Side-chain substitutions in a minibinder against an Anaerosporobacter YlbF/YmcA protein

A surface that mixes hydrophobic side chains with charges and open backbone poses a chemical problem: a binder must cover the greasy parts without leaving polar groups cut off from water and unpaired. The site considered here, formed by helices and loops of the Anaerosporobacter protein Control of competence regulator ComK, YlbF/YmcA, presented such a mixture. No binder was made or assayed, and all structures and binding effects are predictions.

Target sequence: MSDIEFQMKNLVNSIKQSNEYNQYQRLYGEIGENEKLLTRLNEFRMRSFQIQLDQEENSIGICKSLREEFKDILMLPSVQEFLIAEQRVNTTLRDINHYIWDNIEMNVDFI

Starting binder, 74 residues in four helices: SSILVTAVVFFLGGKISYPDLQKVAKEWAKENGVSEDLVDLMIYKVYKIAKKYNMDPEEKEELIEELAEKLLAQ

Each variant was built from and compared with the parent sequence, meaning the best design up to that point. Substitutions always refer to the binder.

Phe11→Tyr, in helix 1, was predicted to be beneficial. The ring still lay against target Arg94, His98 and Trp101, and the new hydroxyl hydrogen-bonded to target Asn97 and His98. Pairing these polar groups probably explained the gain, which came despite binder Leu41 losing touch with target Met106. Tyr11 entered the parent sequence.

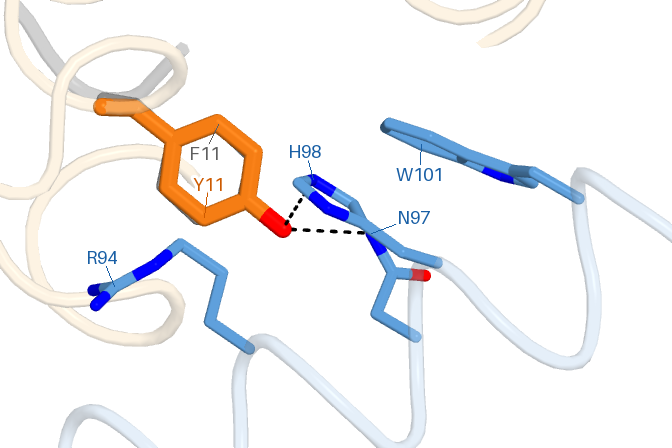
Phe11→Tyr, with the old side chain in gray, the new one in orange, and target Arg94, Asn97, His98 and Trp101 in blue. These views use one predicted model apiece and draw its polar contacts as dashes; the text goes by what most predictions agree on, which may be fewer bonds.

Thr6→Tyr in helix 1, with Leu41→Phe and Ile43→Tyr in helix 3, was predicted to be strongly deleterious. The threonine had hydrogen-bonded to target Gln55, while the leucine and isoleucine had met target Val108 and Trp101, respectively. The variant could not be placed reliably on the target. The larger rings may have crowded the interface, but none could be blamed individually.

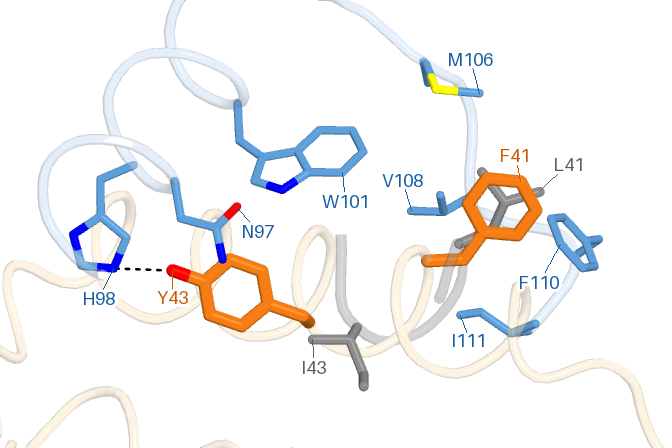
Leu41→Phe and Ile43→Tyr near target Trp101, Met106, Val108 and Phe110.

For Tyr47→Arg in helix 3, the predicted effect was deleterious. Tyrosine had rested against target His98, Trp101 and Asp102, hydrogen-bonding to the aspartate. Arginine formed a salt bridge there and a hydrogen bond to the histidine, but binder Tyr11 and Lys48 both lost contact with target Trp101. The new charge pair apparently did not repay the disturbance around the tryptophan.

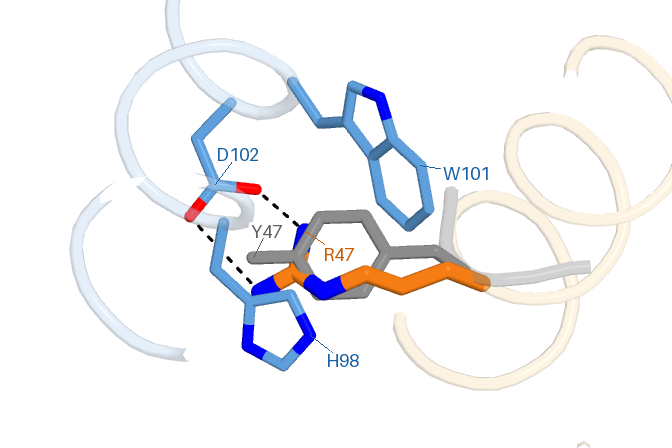
Tyr47→Arg beside target His98, Trp101 and Asp102.

A variant combining Met42→Ile and Tyr47→Phe in helix 3 with Glu61→Phe in helix 4 was predicted to be strongly deleterious. Binder Ile42 and Phe61 gained packing on target Ile111 and Gln55, respectively. Binder Phe47 kept the ring's contacts but had no hydroxyl to offer target Asp102, a plausible cost that this variant did not isolate.

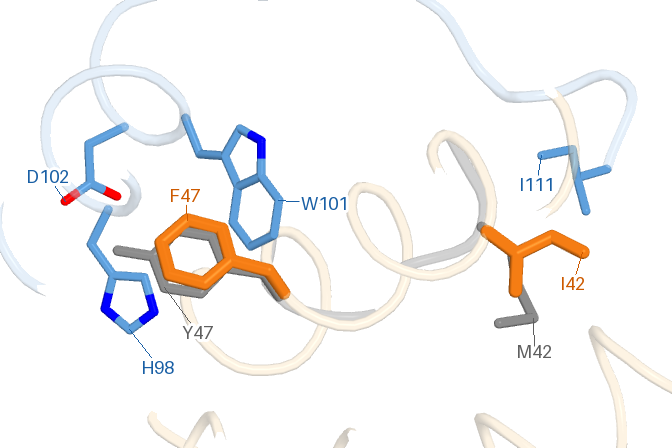
Tyr47→Phe and Met42→Ile with target His98, Trp101, Asp102 and Ile111.

Lys70→Arg, in helix 4, was predicted to be neutral and was not kept. Lysine had only grazed target Ile111, whereas arginine hydrogen-bonded to its backbone. A bond at the very end of the target chain may gain little in competition with water.

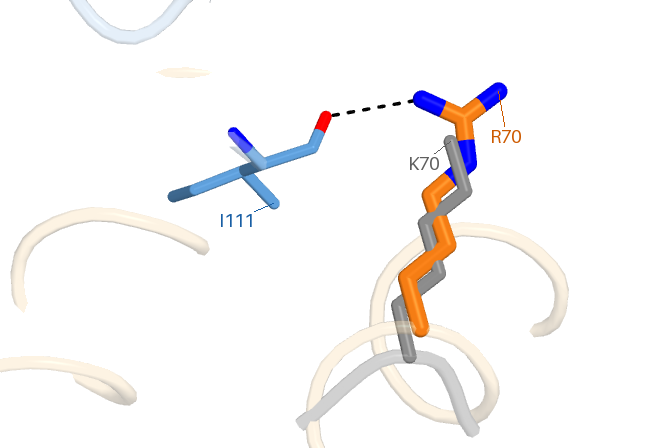
Lys70→Arg next to target Ile111.

Together, Lys15→Gly in the first loop, Tyr47→Arg in helix 3 and Ala68→Glu in helix 4 were predicted to be strongly deleterious. Binder Tyr11 and Lys48 again lost their contacts with target Trp101. Binder positions 15 and 68 made little or no contact before or after, so the interface did not explain why this variant fared worse than the arginine alone.

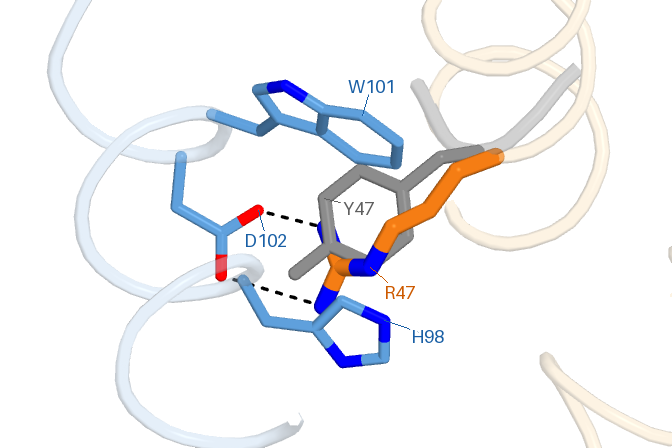
Tyr47→Arg among target His98, Trp101 and Asp102.

The prediction for Leu38→Met, in helix 3, was neutral. Methionine preserved the contact with target Phe110 and reached target Ile111, while binder Lys45 lost its packing on that isoleucine. One nonpolar contact seemed to have replaced another, and leucine stayed.

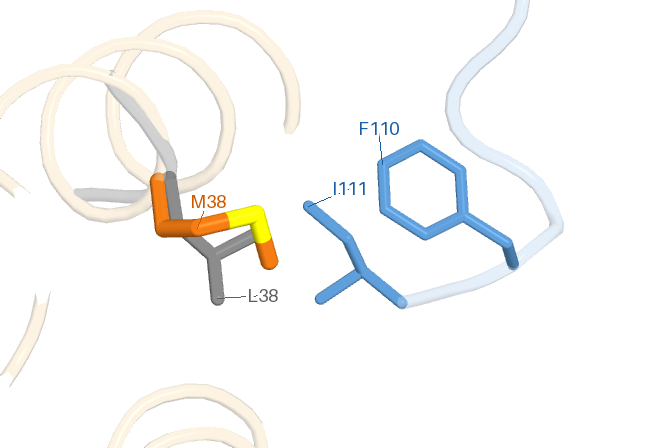
Leu38→Met beside target Phe110 and Ile111.

Ser17→Tyr in the first loop, with Tyr44→His and Lys48→Arg in helix 3, was predicted to be strongly deleterious. No dependable model of the complex emerged. In the parent sequence, Ser17 had touched target Asn90, Tyr44 had covered target Trp101, Met106 and Val108, and Lys48 had formed a salt bridge with target Glu105. Disturbing any of these could have contributed.

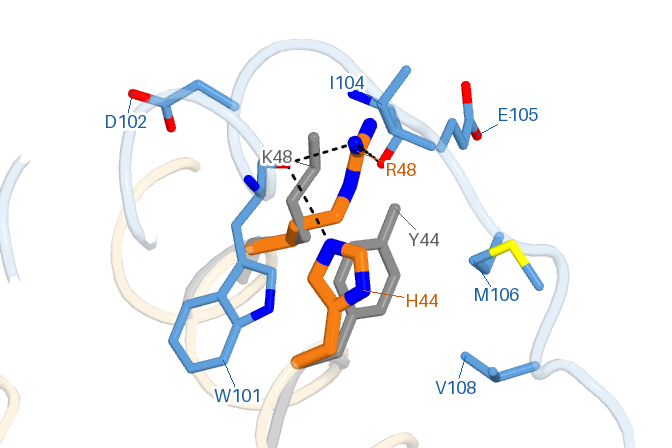
Tyr44→His and Lys48→Arg near target Trp101, Glu105, Met106 and Val108.

Combining Asp20→Thr in helix 2 with Lys45→Ser and Lys48→Gln in helix 3 had a strongly deleterious predicted effect, and the binder's placement became uncertain. The aspartate had lain against target Phe49. Serine was probably too short to copy the hydrogen bonds from binder Lys45 to the backbone of target Val108 and Ile111, and glutamine lacked the charge to pair with target Glu105. Their separate costs remained unknown.

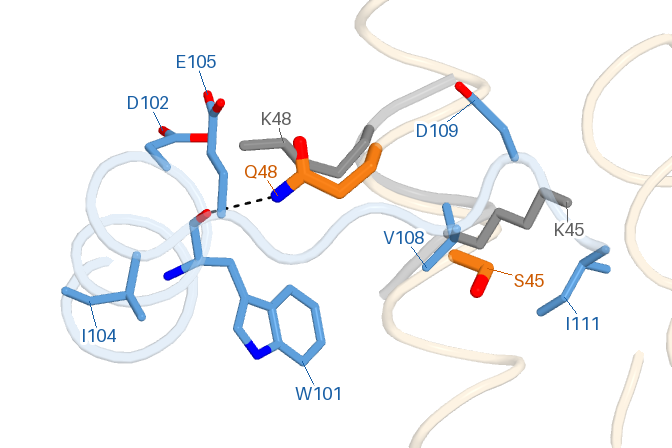
Lys45→Ser and Lys48→Gln with target Trp101, Glu105, Val108 and Ile111.

Leu41→Ser, in helix 3, was predicted to be strongly deleterious. Leucine had sat against target Val108, and with serine no convincing bound arrangement was found. A small polar side chain presumably left this hydrophobic stretch of the target's tail poorly covered.

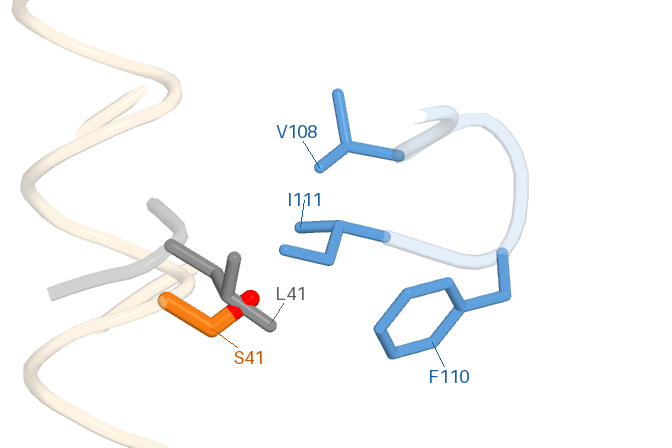
Leu41→Ser, overlaid on the parent sequence's pose, with target Val108, Phe110 and Ile111.

Tyr44→Thr, in helix 3, was strongly deleterious in the prediction, leaving the binding geometry unresolved. Tyrosine had joined nonpolar packing on target Trp101, Met106 and Val108 with hydrogen bonds to the backbone of target Ile104 and Met106. Threonine also carries a hydroxyl, but probably had neither the surface nor the reach for these roles.

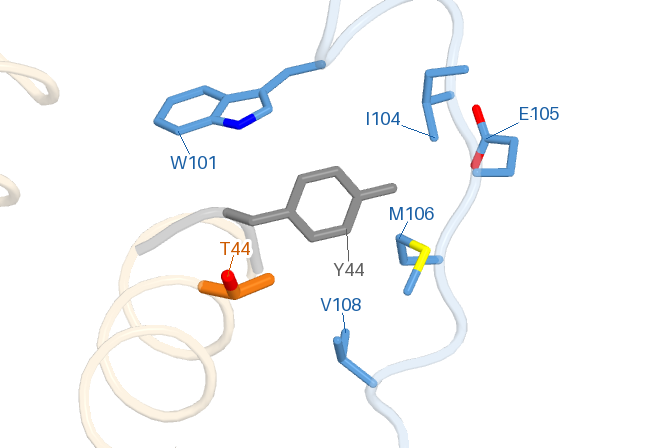
Tyr44→Thr, overlaid on the parent sequence's pose, with target Trp101, Ile104, Met106 and Val108.

In helix 1, Tyr11→Ile was predicted to be strongly deleterious. Isoleucine retained only the contact with target Arg94, giving up the packing on target His98 and Trp101 and the hydroxyl's hydrogen bonds. Taken with the phenylalanine comparison, this suggested that both the ring's reach and its polar tip mattered.

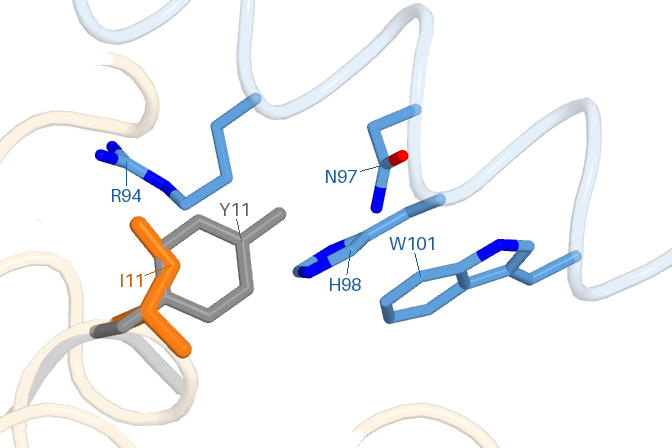
Tyr11→Ile among target Arg94, Asn97, His98 and Trp101.

Tyr18→Leu, at the start of helix 2, was predicted to be strongly beneficial. Both side chains leaned on target Asn97, so the contacts did not explain the gain. Leucine may have fitted the space more easily or better supported the helix. Leu18 joined Tyr11 in the parent sequence.

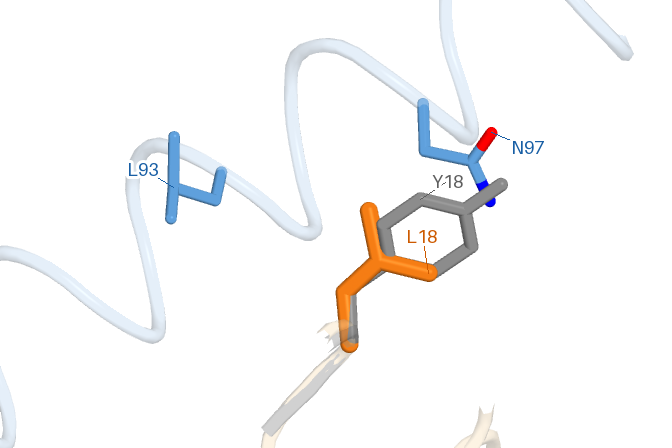
Tyr18→Leu near target Leu93 and Asn97.

Pro19→Asn, in helix 2, had a neutral predicted effect. Proline had touched target Leu93, while asparagine made no lasting contact, suggesting that this packing contributed little. The parent sequence kept its proline.

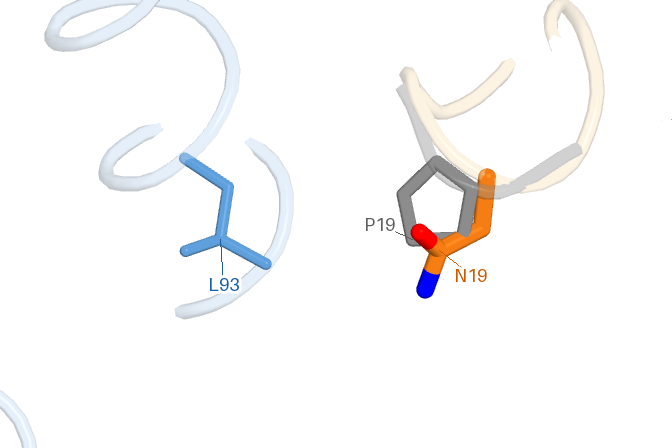
Pro19→Asn with target Leu93.

Leu12→Tyr, Leu38→Tyr and Glu61→Val, in helices 1, 3 and 4, were jointly predicted to be strongly deleterious. Binder Tyr12 only brushed target His98, as leucine had, and binder Val61 gained contact with target Gln55. Binder position 38, however, lost its packing on target Phe110 and Ile111. Hydrogen bonds also disappeared between binder Tyr11 and target His98, and between the binder's Ile16 backbone and target Arg94. These losses probably outweighed the gains, though no single substitution could be held responsible.

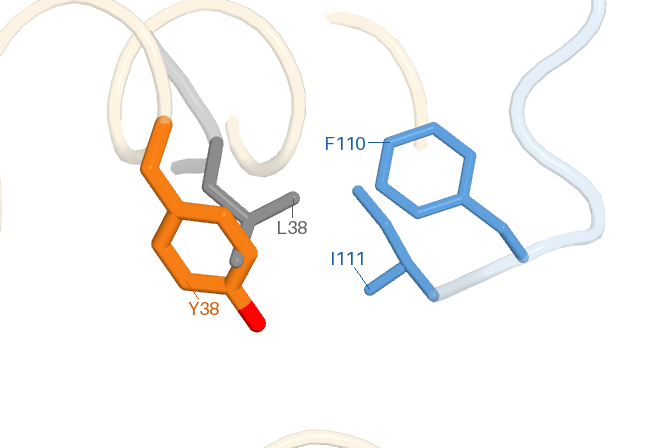
Leu38→Tyr beside target Phe110 and Ile111.

Ile16→Met, in the first loop, was predicted to be strongly deleterious. The side chain shifted from target Phe49 to target Leu53, while its backbone stayed bonded to target Arg94. Binder Ile3 and Leu71 gained packing elsewhere, so the contacts gave no clear reason for so large a penalty.

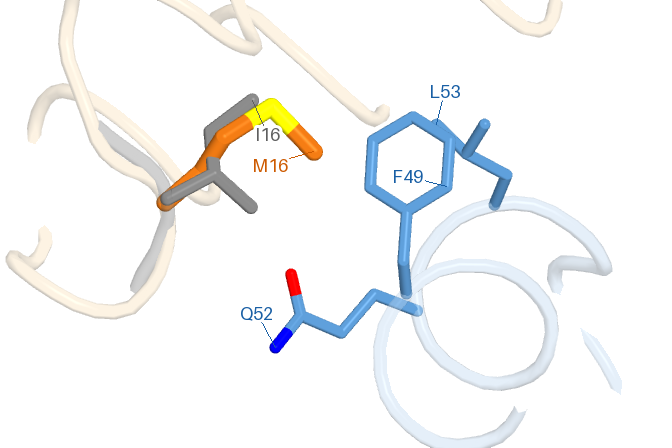
Ile16→Met near target Phe49, Gln52 and Leu53.

Ile16→Met, accompanied by Ile3→Pro in helix 1 and Lys60→Ile in helix 4, was predicted to be beneficial. Here methionine left target Phe49 for target Gln52, the backbone of binder Lys15 hydrogen-bonded to that glutamine, and binder Val24 met target Leu53. Binder Pro3 and Ile60 made little or no contact. Since methionine alone had fared badly, one or both companions may have altered how the binder sat. All three substitutions were carried forward.

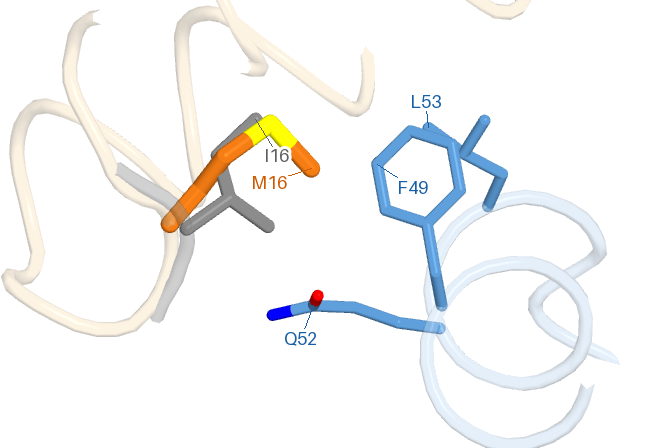
Ile16→Met with target Phe49, Gln52 and Leu53.

Phe10→Asn in helix 1, Asp56→Ser in the loop before helix 4 and Lys70→Arg within that helix were predicted to be neutral as a set. The ring's packing on target Gln52 and Gln55 gave way to a hydrogen bond with the Gln52 backbone, and binder Met16 lost contact with that residue. Arginine again reached the backbone of target Ile111. Gains and losses may have balanced, and the parent sequence stood.

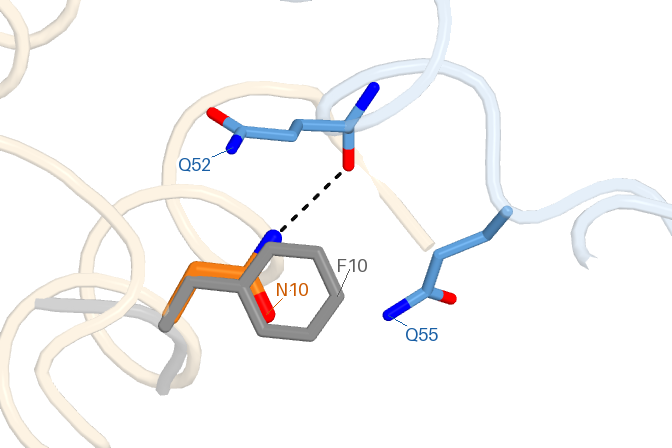
Phe10→Asn beside target Gln52 and Gln55.

Met16→Tyr, in the first loop, was predicted to be deleterious. Whereas methionine had rested on target Gln52, tyrosine also covered target Phe49 and Leu53 and hydrogen-bonded to their backbones. Binder Lys15, however, lost its backbone bond to target Gln52. Accommodating the ring may have strained the loop, a cost that added contacts need not repay.

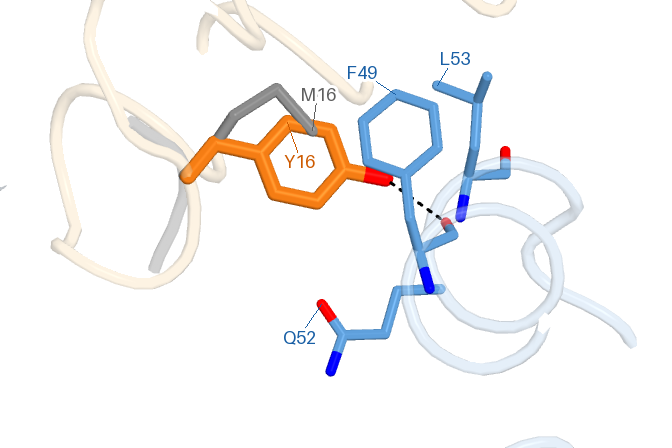
Met16→Tyr among target Phe49, Gln52 and Leu53.

The best design overall carried Ile3→Pro, Phe11→Tyr, Ile16→Met, Tyr18→Leu and Lys60→Ile. Together these were predicted to be strongly beneficial relative to the start, and the interface was modelled with confidence.

Final sequence: SSPLVTAVVFYLGGKMSLPDLQKVAKEWAKENGVSEDLVDLMIYKVYKIAKKYNMDPEEIEELIEELAEKLLAQ

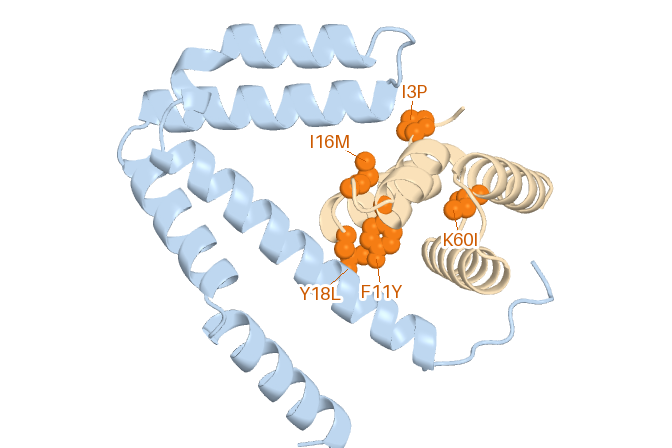
The final complex, with the target in pale blue, the binder in pale orange and the side chains that differ from the start as orange spheres.

For this target, the predictions favored tyrosines at binder positions 11, 44 and 47, their rings gathered around target Trp101 and their hydroxyls paired with neighboring side chains or backbone. Along the target's tail they favored aliphatic side chains, with leucine at binder position 41 and leucine or methionine at 38. The best design also retained binder Lys45 against the tail's backbone, and binder Lys48 and Lys51 opposite target Glu105 and Asp102, although no lysine among these was varied alone. Leucine was preferred to tyrosine at binder position 18, whereas methionine at 16 was favored only in the company of Pro3 and Ile60. The predictions argued against shortening the central tyrosines, trading binder Tyr47 for a charge, putting a small polar residue at binder position 41, and adding aromatic bulk merely to gain contacts.